The target is a DUF4160 domain-containing protein from Pseudomonadota.

Target sequence: MNTIYRDGKVKISVYADHAPVHFHVRTPDGDSAVDLATMTELAGHANRKLLAKAITWALANRPVIQAEWDKLNGA

Starting nanobody, numbered sequentially along the chain: QLQLVESGGGLVQAGGSMRLSCAASGTITKYEMGWHRQAPGKQRELVAKIAGEVIKYDDSVKGRFTISRDNTKNTVYLQMNSLKVEDTAVYYCAARTFGPDSKEYWGQGTQVTVSS

Structure prediction before any mutation:
């Protein structure tokens, strides 16, 4: 697991995990798995405003997320 | 522990249709839900999976099978159309969590037999 973004109460982490390529948005109220290709929620219940903030960062930083996924998962 | 129960299998003629259901004992929006199948003498293979709005099908079933779900009933469906003898298998419902505590849950399976 590697946390690649932190801003206040919201964190983005990437794990060694199964496809599709995804990242986790971690909030005090819960976490969500988000699909990298579509930027849509795969599972979870992260705070909606914090999730939107995290997705805004993720849209601007797709290569960072993809690189971390590839490092952890060999894809 | 999440429990999964498949139903809706049986005997169907080639070209026919059948709908499988998978009732889950808990909230399915936490999981990647999927259908797998295992024909006699073959390895279990993915048929379809769904998480959020993301859906994937095996190439052999694209255009013929549709996965869907009803989150209020915690139920996942597989609509199978234009069935072929090659679709004969035991069909299993599966659920998989995301993240470091990833776990898999499997149903007992339901037999689908396609006769020519």
């Amino acid at each position: 697991m590697n946390t690649i973004y932190r801003d206040g109460k919201v964190k983005i982490s990437v794990y060694a995990d199964h496809a599709p390529v995804h990242f986790h948005v971690r909030t005090p109220d819960g976490d969500s798995a988000v699909d990298l290709a579509t930027m849509t929620e795969l599972a979870g219940h992260a705070n909606r405003k914090l999730l939107a903030k995290a997705i805004t960062w993720a849209l601007a930083n797709r290569p960072v997320i993809q690189a971390e996924w590839d490092k952890l998962n060999g894809a | 522990q999440l429990q999964l129960v498949e139903s809706g299998g049986g005997l169907v003629q080639a070209g026919g249709s059948m709908r499988l259901s998978c009732a889950a004992s808990g909230t399915i929006t936490k999981y990647e839900m999927g259908w797998h199948r295992q024909a006699p003498g073959k390895q279990r293979e993915l048929v379809a999976k769904i998480a959020g709005e993301v859906i994937k099908y095996d190439d052999s079933v694209k255009g013929r099978f549709t996965i869907s779900r009803d989150n209020t009933k915690n139920t996942v469906y597989l609509q199978m159309n234009s069935l072929k003898v090659e679709d004969t298998a035991v069909y299993y419902c599966a659920a998989r969590t995301f993240g470091p505590d990833s776990k898999e849950y499997w149903g007992q399976g339901t037999q689908v037999t396609v006769s020519s």

All structures and binding outcomes described here are computational predictions, not measurements.

## Variant 1: position 102

The first substitution is S to G at position 102 in the nanobody's CDR3, where serine grazes target D17 and H18. Predicted binding is essentially unchanged, and the starting sequence remains the working design. Glycine makes no lasting contact, suggesting that the serine contributes little.

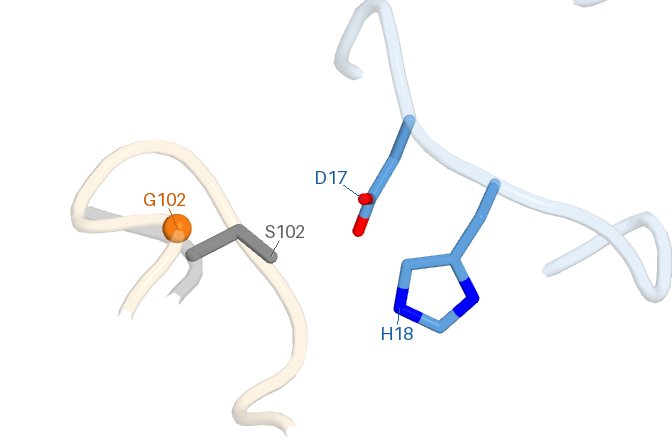
S to G at position 102 beside target D17 and H18, with the old side chain gray, the new orange and target residues blue. Here and below, any dashes link polar atoms that lie close in one sampled model; a bond that most other predictions lack is treated as absent in the text.

## Variant 2: position 100

Binder P100 rests against target Y15. With P to A at position 100, predicted binding is weaker, so proline stays. The variant cannot be placed reliably; proline's ring probably supplies both a packing surface and loop rigidity.

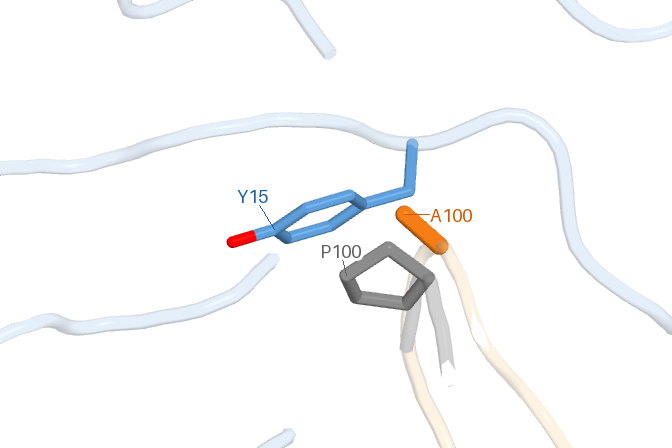
P to A at position 100, with target Y15.

## Variant 3: positions 29, 96 and 102

This variant combines T to S at position 29, R to Q at 96 and S to G at 102. Binder T29 skims target L42, A43 and G44, R96 packs against and hydrogen-bonds to target H18, and S102 is peripheral. Predicted binding holds about level, and nothing is adopted. S29 keeps the light contacts and Q96 still packs against H18. The hydrogen bonds to H18 from position 96 and the binder's T97 backbone disappear, so both seem dispensable.

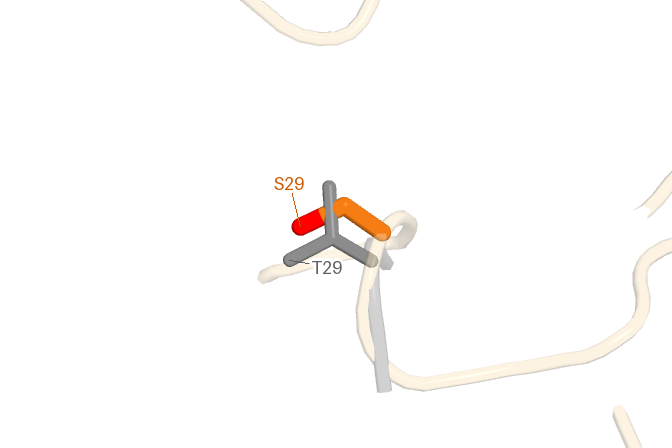
T to S at position 29, with no target residue near enough to draw.

## Variant 4: positions 56, 96 and 103

The substitutions are K to T at position 56, R to W at 96 and K to P at 103. Of the original residues, only R96 steadily engages the target, at H18. Predicted binding is far weaker, with no dependable pose, and the set is discarded. Tryptophan's bulk or proline's backbone constraint could distort CDR3.

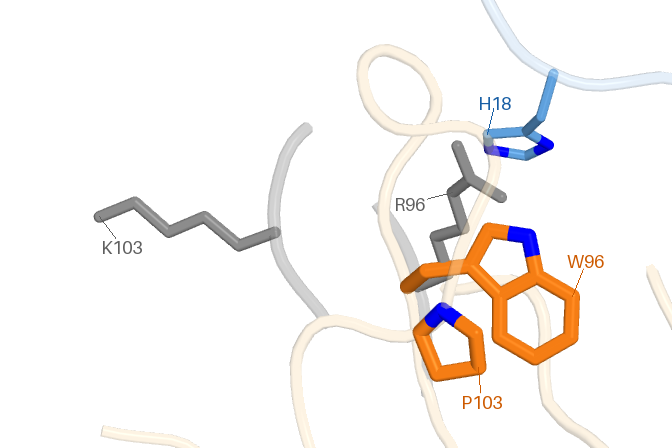
R to W at position 96 and K to P at 103, overlaid on the earlier pose near target H18.

## Variant 5: positions 32, 96 and 102

Here E to R at position 32 joins R to K at 96 and S to G at 102. All three original residues lie by target H18, and E32, in CDR1, also brushes target A19 and P20. The result is much weaker predicted binding and an uncertain placement. Charge reversal at 32 is a plausible cause, though it is not tested alone.

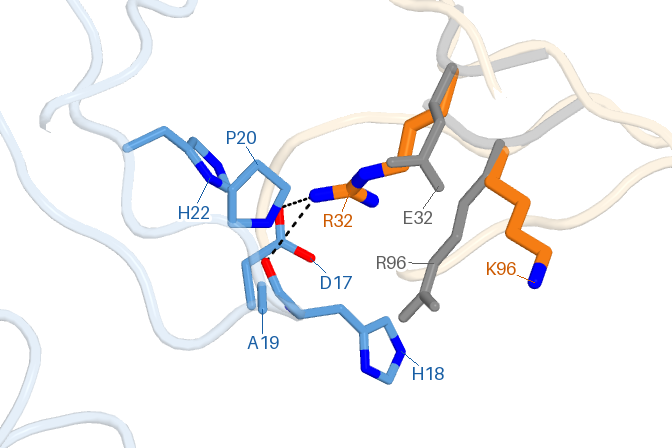
E to R at position 32 and R to K at 96, around target H18, A19 and P20.

## Variant 6: positions 96 and 98

R to L at position 96 accompanies F to W at 98. Binder R96 bonds to target H18, while F98 nestles among target H18, H22, A33, L42 and A43. Predicted binding weakens, and no clear pose emerges. The larger indole ring may fit this partly hydrophobic pocket poorly, although leucine could contribute.

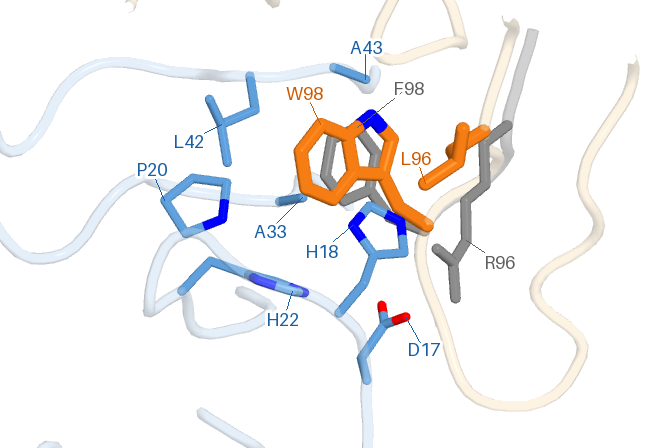
F to W at position 98 and R to L at 96, with target H18, H22, A33 and L42.

## Variant 7: positions 52, 97 and 100

This variant carries G to N at position 52, T to S at 97 and P to L at 100. The backbones of G52, in CDR2, and T97 hydrogen-bond to target L42 and H18 respectively, and P100 meets target Y15. Binding is predicted to be weaker, with the geometry unresolved. Losing proline might suffice, as it does with alanine.

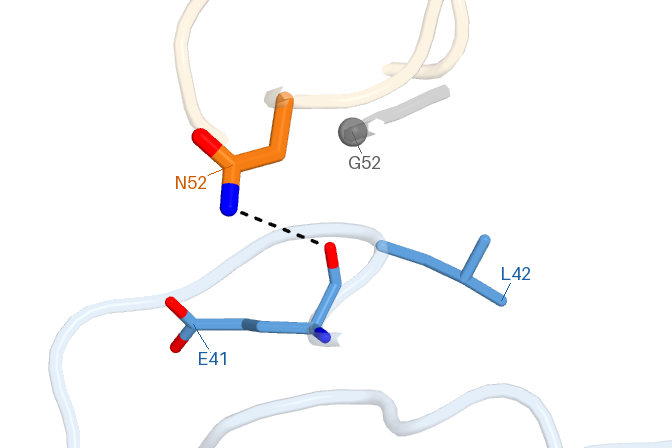
G to N at position 52, beside target E41 and L42.

## Variant 8: positions 52 and 98

G to N at position 52 recurs with F to H at 98, altering the backbone partner of target L42 and the pocket's occupant. Predicted binding is far weaker, and the starting sequence is still the working design. No reliable pose shows why, but polar histidine may replace phenylalanine poorly, or asparagine may strain a turn suited to glycine.

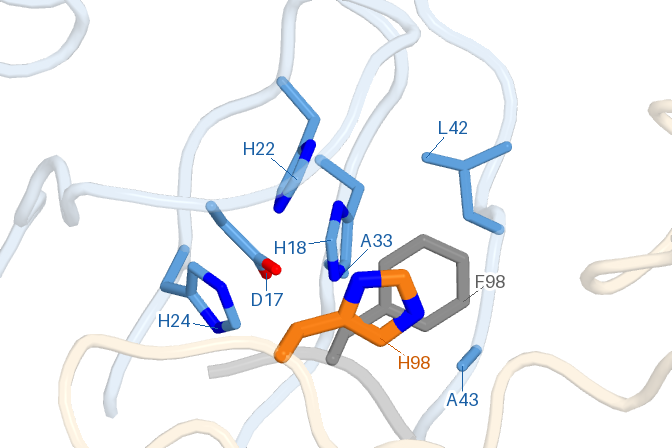
F to H at position 98, among target H18, H22, A33 and L42.

## Variant 9: positions 54 and 98

V to F at position 54 is paired with F to Y at 98. Binder V54 lies against target D35 and L42, and F98 fills the pocket. Predicted binding is stronger, and this becomes the working design. F54 spans target P20 and L42, while Y98 preserves the pocket contacts. Binder K30 now meets target H45, and T97 loses its backbone bond to target H18. Broader hydrophobic coverage by F54 may help, but the two substitutions cannot be separated.

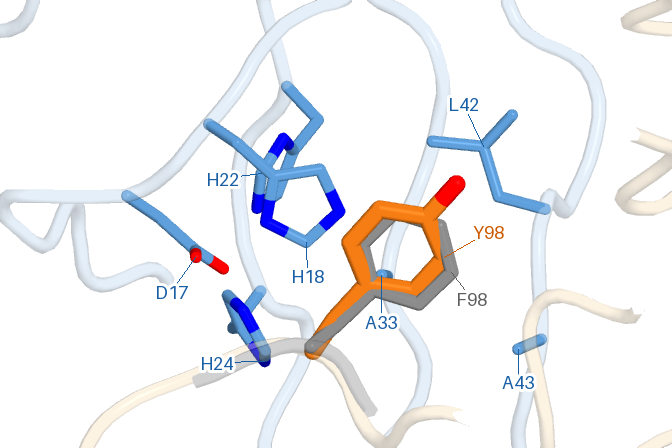
F to Y at position 98, among target H18, H22, A33 and L42.

## Variant 10: position 32

In the new working design, E32 hydrogen-bonds to target H18. Shortening it, E to D at position 32, gives weaker predicted binding, so glutamate remains. Aspartate touches H18 without that bond, although the binder's T97 backbone bond returns. Since charge is conserved, reach appears to matter.

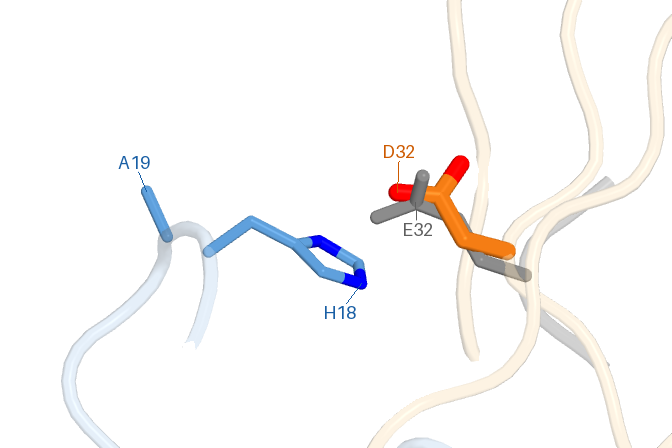
E to D at position 32, with target H18 and A19.

## Variant 11: positions 96 and 99

R to L at position 96 comes with G to S at 99. R96 bonds to target H18, and the G99 backbone to target D17. The pair weakens predicted binding and is dropped. L96 loses steady contact, whereas S99 packs against target Y15 and D17 and hydrogen-bonds to target A16, D17 and H24. These added contacts do not explain the decline; loop strain or the lost H18 contact might.

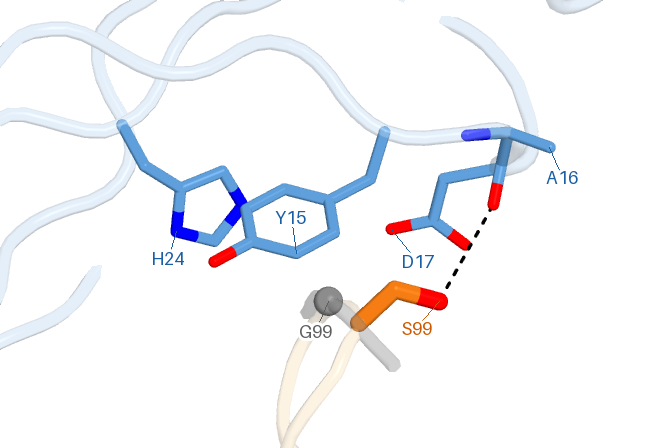
G to S at position 99, with target Y15, A16, D17 and H24.

## Variant 12: positions 97 and 98

The substitutions are T to S at position 97, which now only grazes target H18, and Y to Q at 98, in the pocket. Predicted binding becomes much weaker, and no trustworthy pose is found. Removal of the aromatic ring seems a likelier cause than the conservative change beside it.

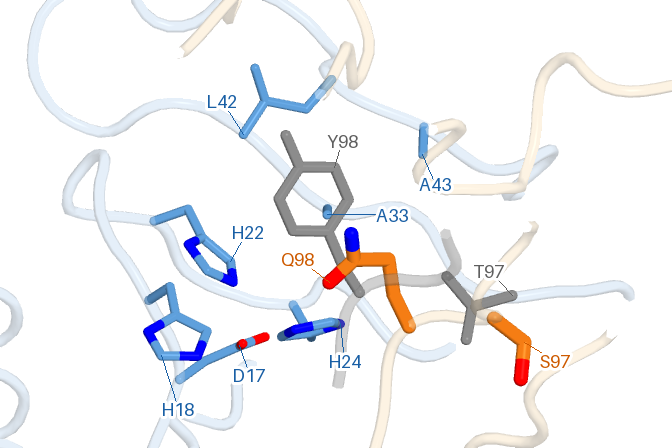
Y to Q at position 98 and T to S at 97, with target H18, H22, A33 and L42.

## Variant 13: positions 31 and 32

In CDR1, Y to L at position 31 accompanies E to M at 32. Y31 lightly touches target L42 and A43, and E32 bonds to target H18. Far weaker predicted binding follows, without a settled placement. Methionine cannot reproduce the carboxylate's hydrogen bonding, and Y31 may also help support the loop.

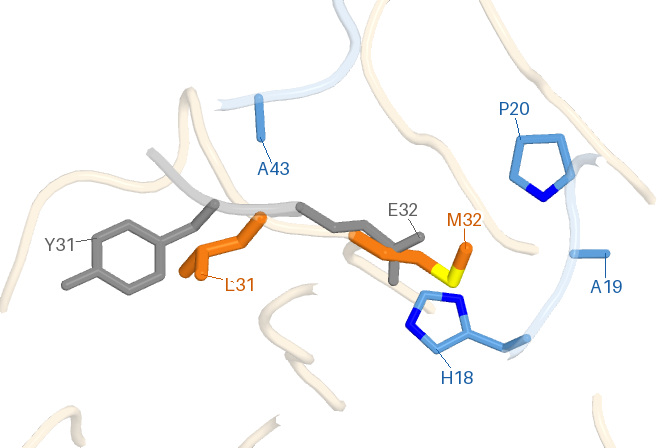
E to M at position 32 and Y to L at 31, with target H18, A19, P20 and A43.

## Variant 14: positions 30, 31 and 99

This variant combines K to Y at position 30, Y to V at 31 and G to K at 99. On the target, K30 meets H45, Y31 brushes L42 and A43, and G99 bonds to D17. Predicted binding is far weaker, and none is kept. Y30 contacts target G44 and H45, and K99 engages target Y15, A16 and D17, but a backbone bond between binder T29 and target G44 is lost. As with serine, a side chain at 99 may cost more than its contacts return, though CDR1 could equally be responsible.

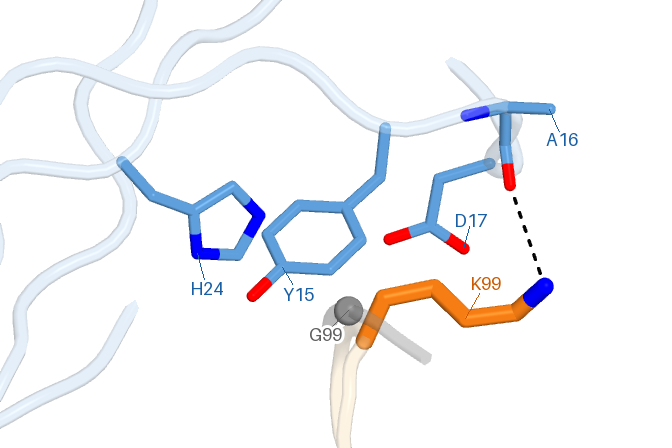
G to K at position 99, with target Y15, A16, D17 and H24.

## Variant 15: position 30

K to M at position 30 replaces the lysine lying against target H45. This alone makes predicted binding stronger, and it enters the working design. M30 packs against both G44 and H45, suggesting that a flexible, uncharged chain suits this target loop.

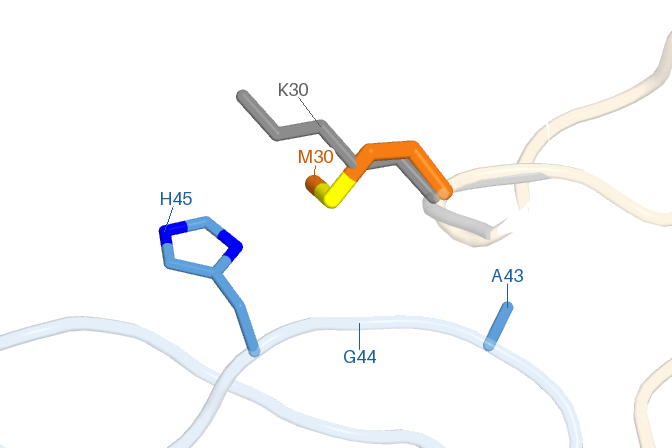
K to M at position 30, with target A43, G44 and H45.

## Variant 16: positions 49, 53 and 96

The substitutions are K to R at position 49, E to K at 53 and R to Q at 96. In CDR2, K49 skims target H18 and A19 and E53 skims target T40, while R96 in CDR3 bonds to H18. Predicted binding strengthens, and all three are carried forward. R49 hydrogen-bonds to the A19 backbone, whereas K53 and Q96 make only glancing contacts. Arginine's longer reach is a likely explanation, but its effect is not isolated.

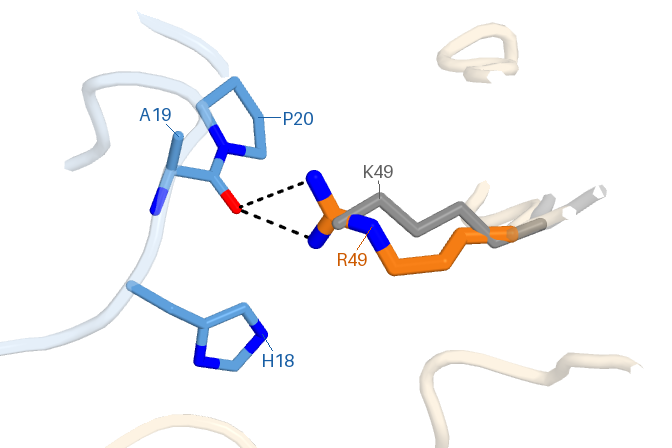
K to R at position 49, with target H18, A19 and P20.

## Variant 17: position 54

F to Y at position 54 adds a hydroxyl to the ring covering target P20 and L42. There is no appreciable change in predicted binding, and phenylalanine stays. Tyrosine makes the same contacts, implying that the ring does the work.

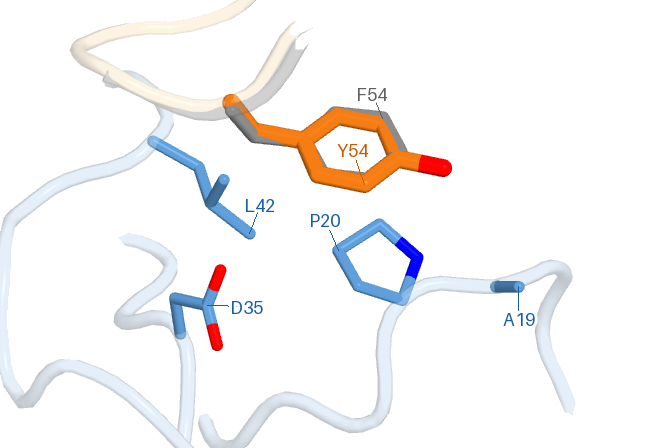
F to Y at position 54, with target A19, P20, D35 and L42.

## Variant 18: positions 29, 98 and 100

T to V at position 29 joins Y to T at 98 and P to Y at 100. T29 shares a backbone bond with target G44, Y98 occupies the pocket, and P100 rests on target Y15. Predicted binding is much weaker, with no credible pose, and the working design stands. Losing both the pocket ring and the proline probably accounts for this.

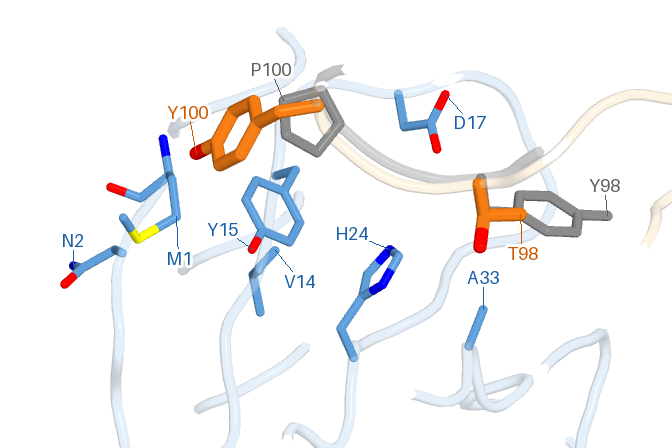
Y to T at position 98 and P to Y at 100, overlaid on the earlier pose near target Y15, D17, H24 and A33.

## The resulting design

Variant 16 is the best overall, with far stronger predicted binding than the start and a confidently modelled interface. It carries M30, R49, K53, F54, Q96 and Y98.

Final sequence: QLQLVESGGGLVQAGGSMRLSCAASGTITMYEMGWHRQAPGKQRELVARIAGKFIKYDDSVKGRFTISRDNTKNTVYLQMNSLKVEDTAVYYCAAQTYGPDSKEYWGQGTQVTVSS

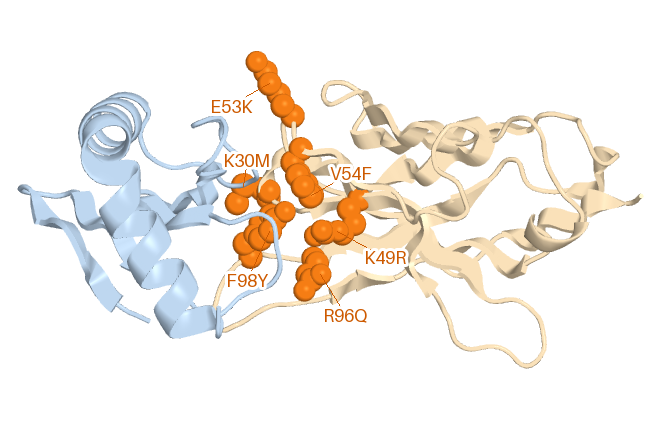
The final complex, with the target pale blue, the binder pale orange and side chains that differ from the start as orange spheres.

The predictions favor a binder that grips two target loops, around H18 and L42, and fills the pocket between them with tyrosine or phenylalanine at position 98. In CDR3 they also favor proline at 100 against target Y15 and, less certainly, glycine at 99 beside target D17. CDR1 does best with methionine at 30 against target G44 and H45, and glutamate at 32 to reach target H18. In CDR2, the preferred combination has arginine at 49 bonding to target A19 and an aromatic ring at 54 over target P20 and L42. Binder A51 adds packing, while the G52 and T29 backbones bond to target L42 and G44.

Glutamine at 96 and glycine at 102 are tolerated. The clearest changes to avoid are shortening E32 and removing P100, each of which weakens predicted binding alone. Larger or more polar replacements for the ring at 98, side chains at 99, asparagine at 52 and aliphatic residues at 31 are also disfavored, though only on evidence from combined substitutions.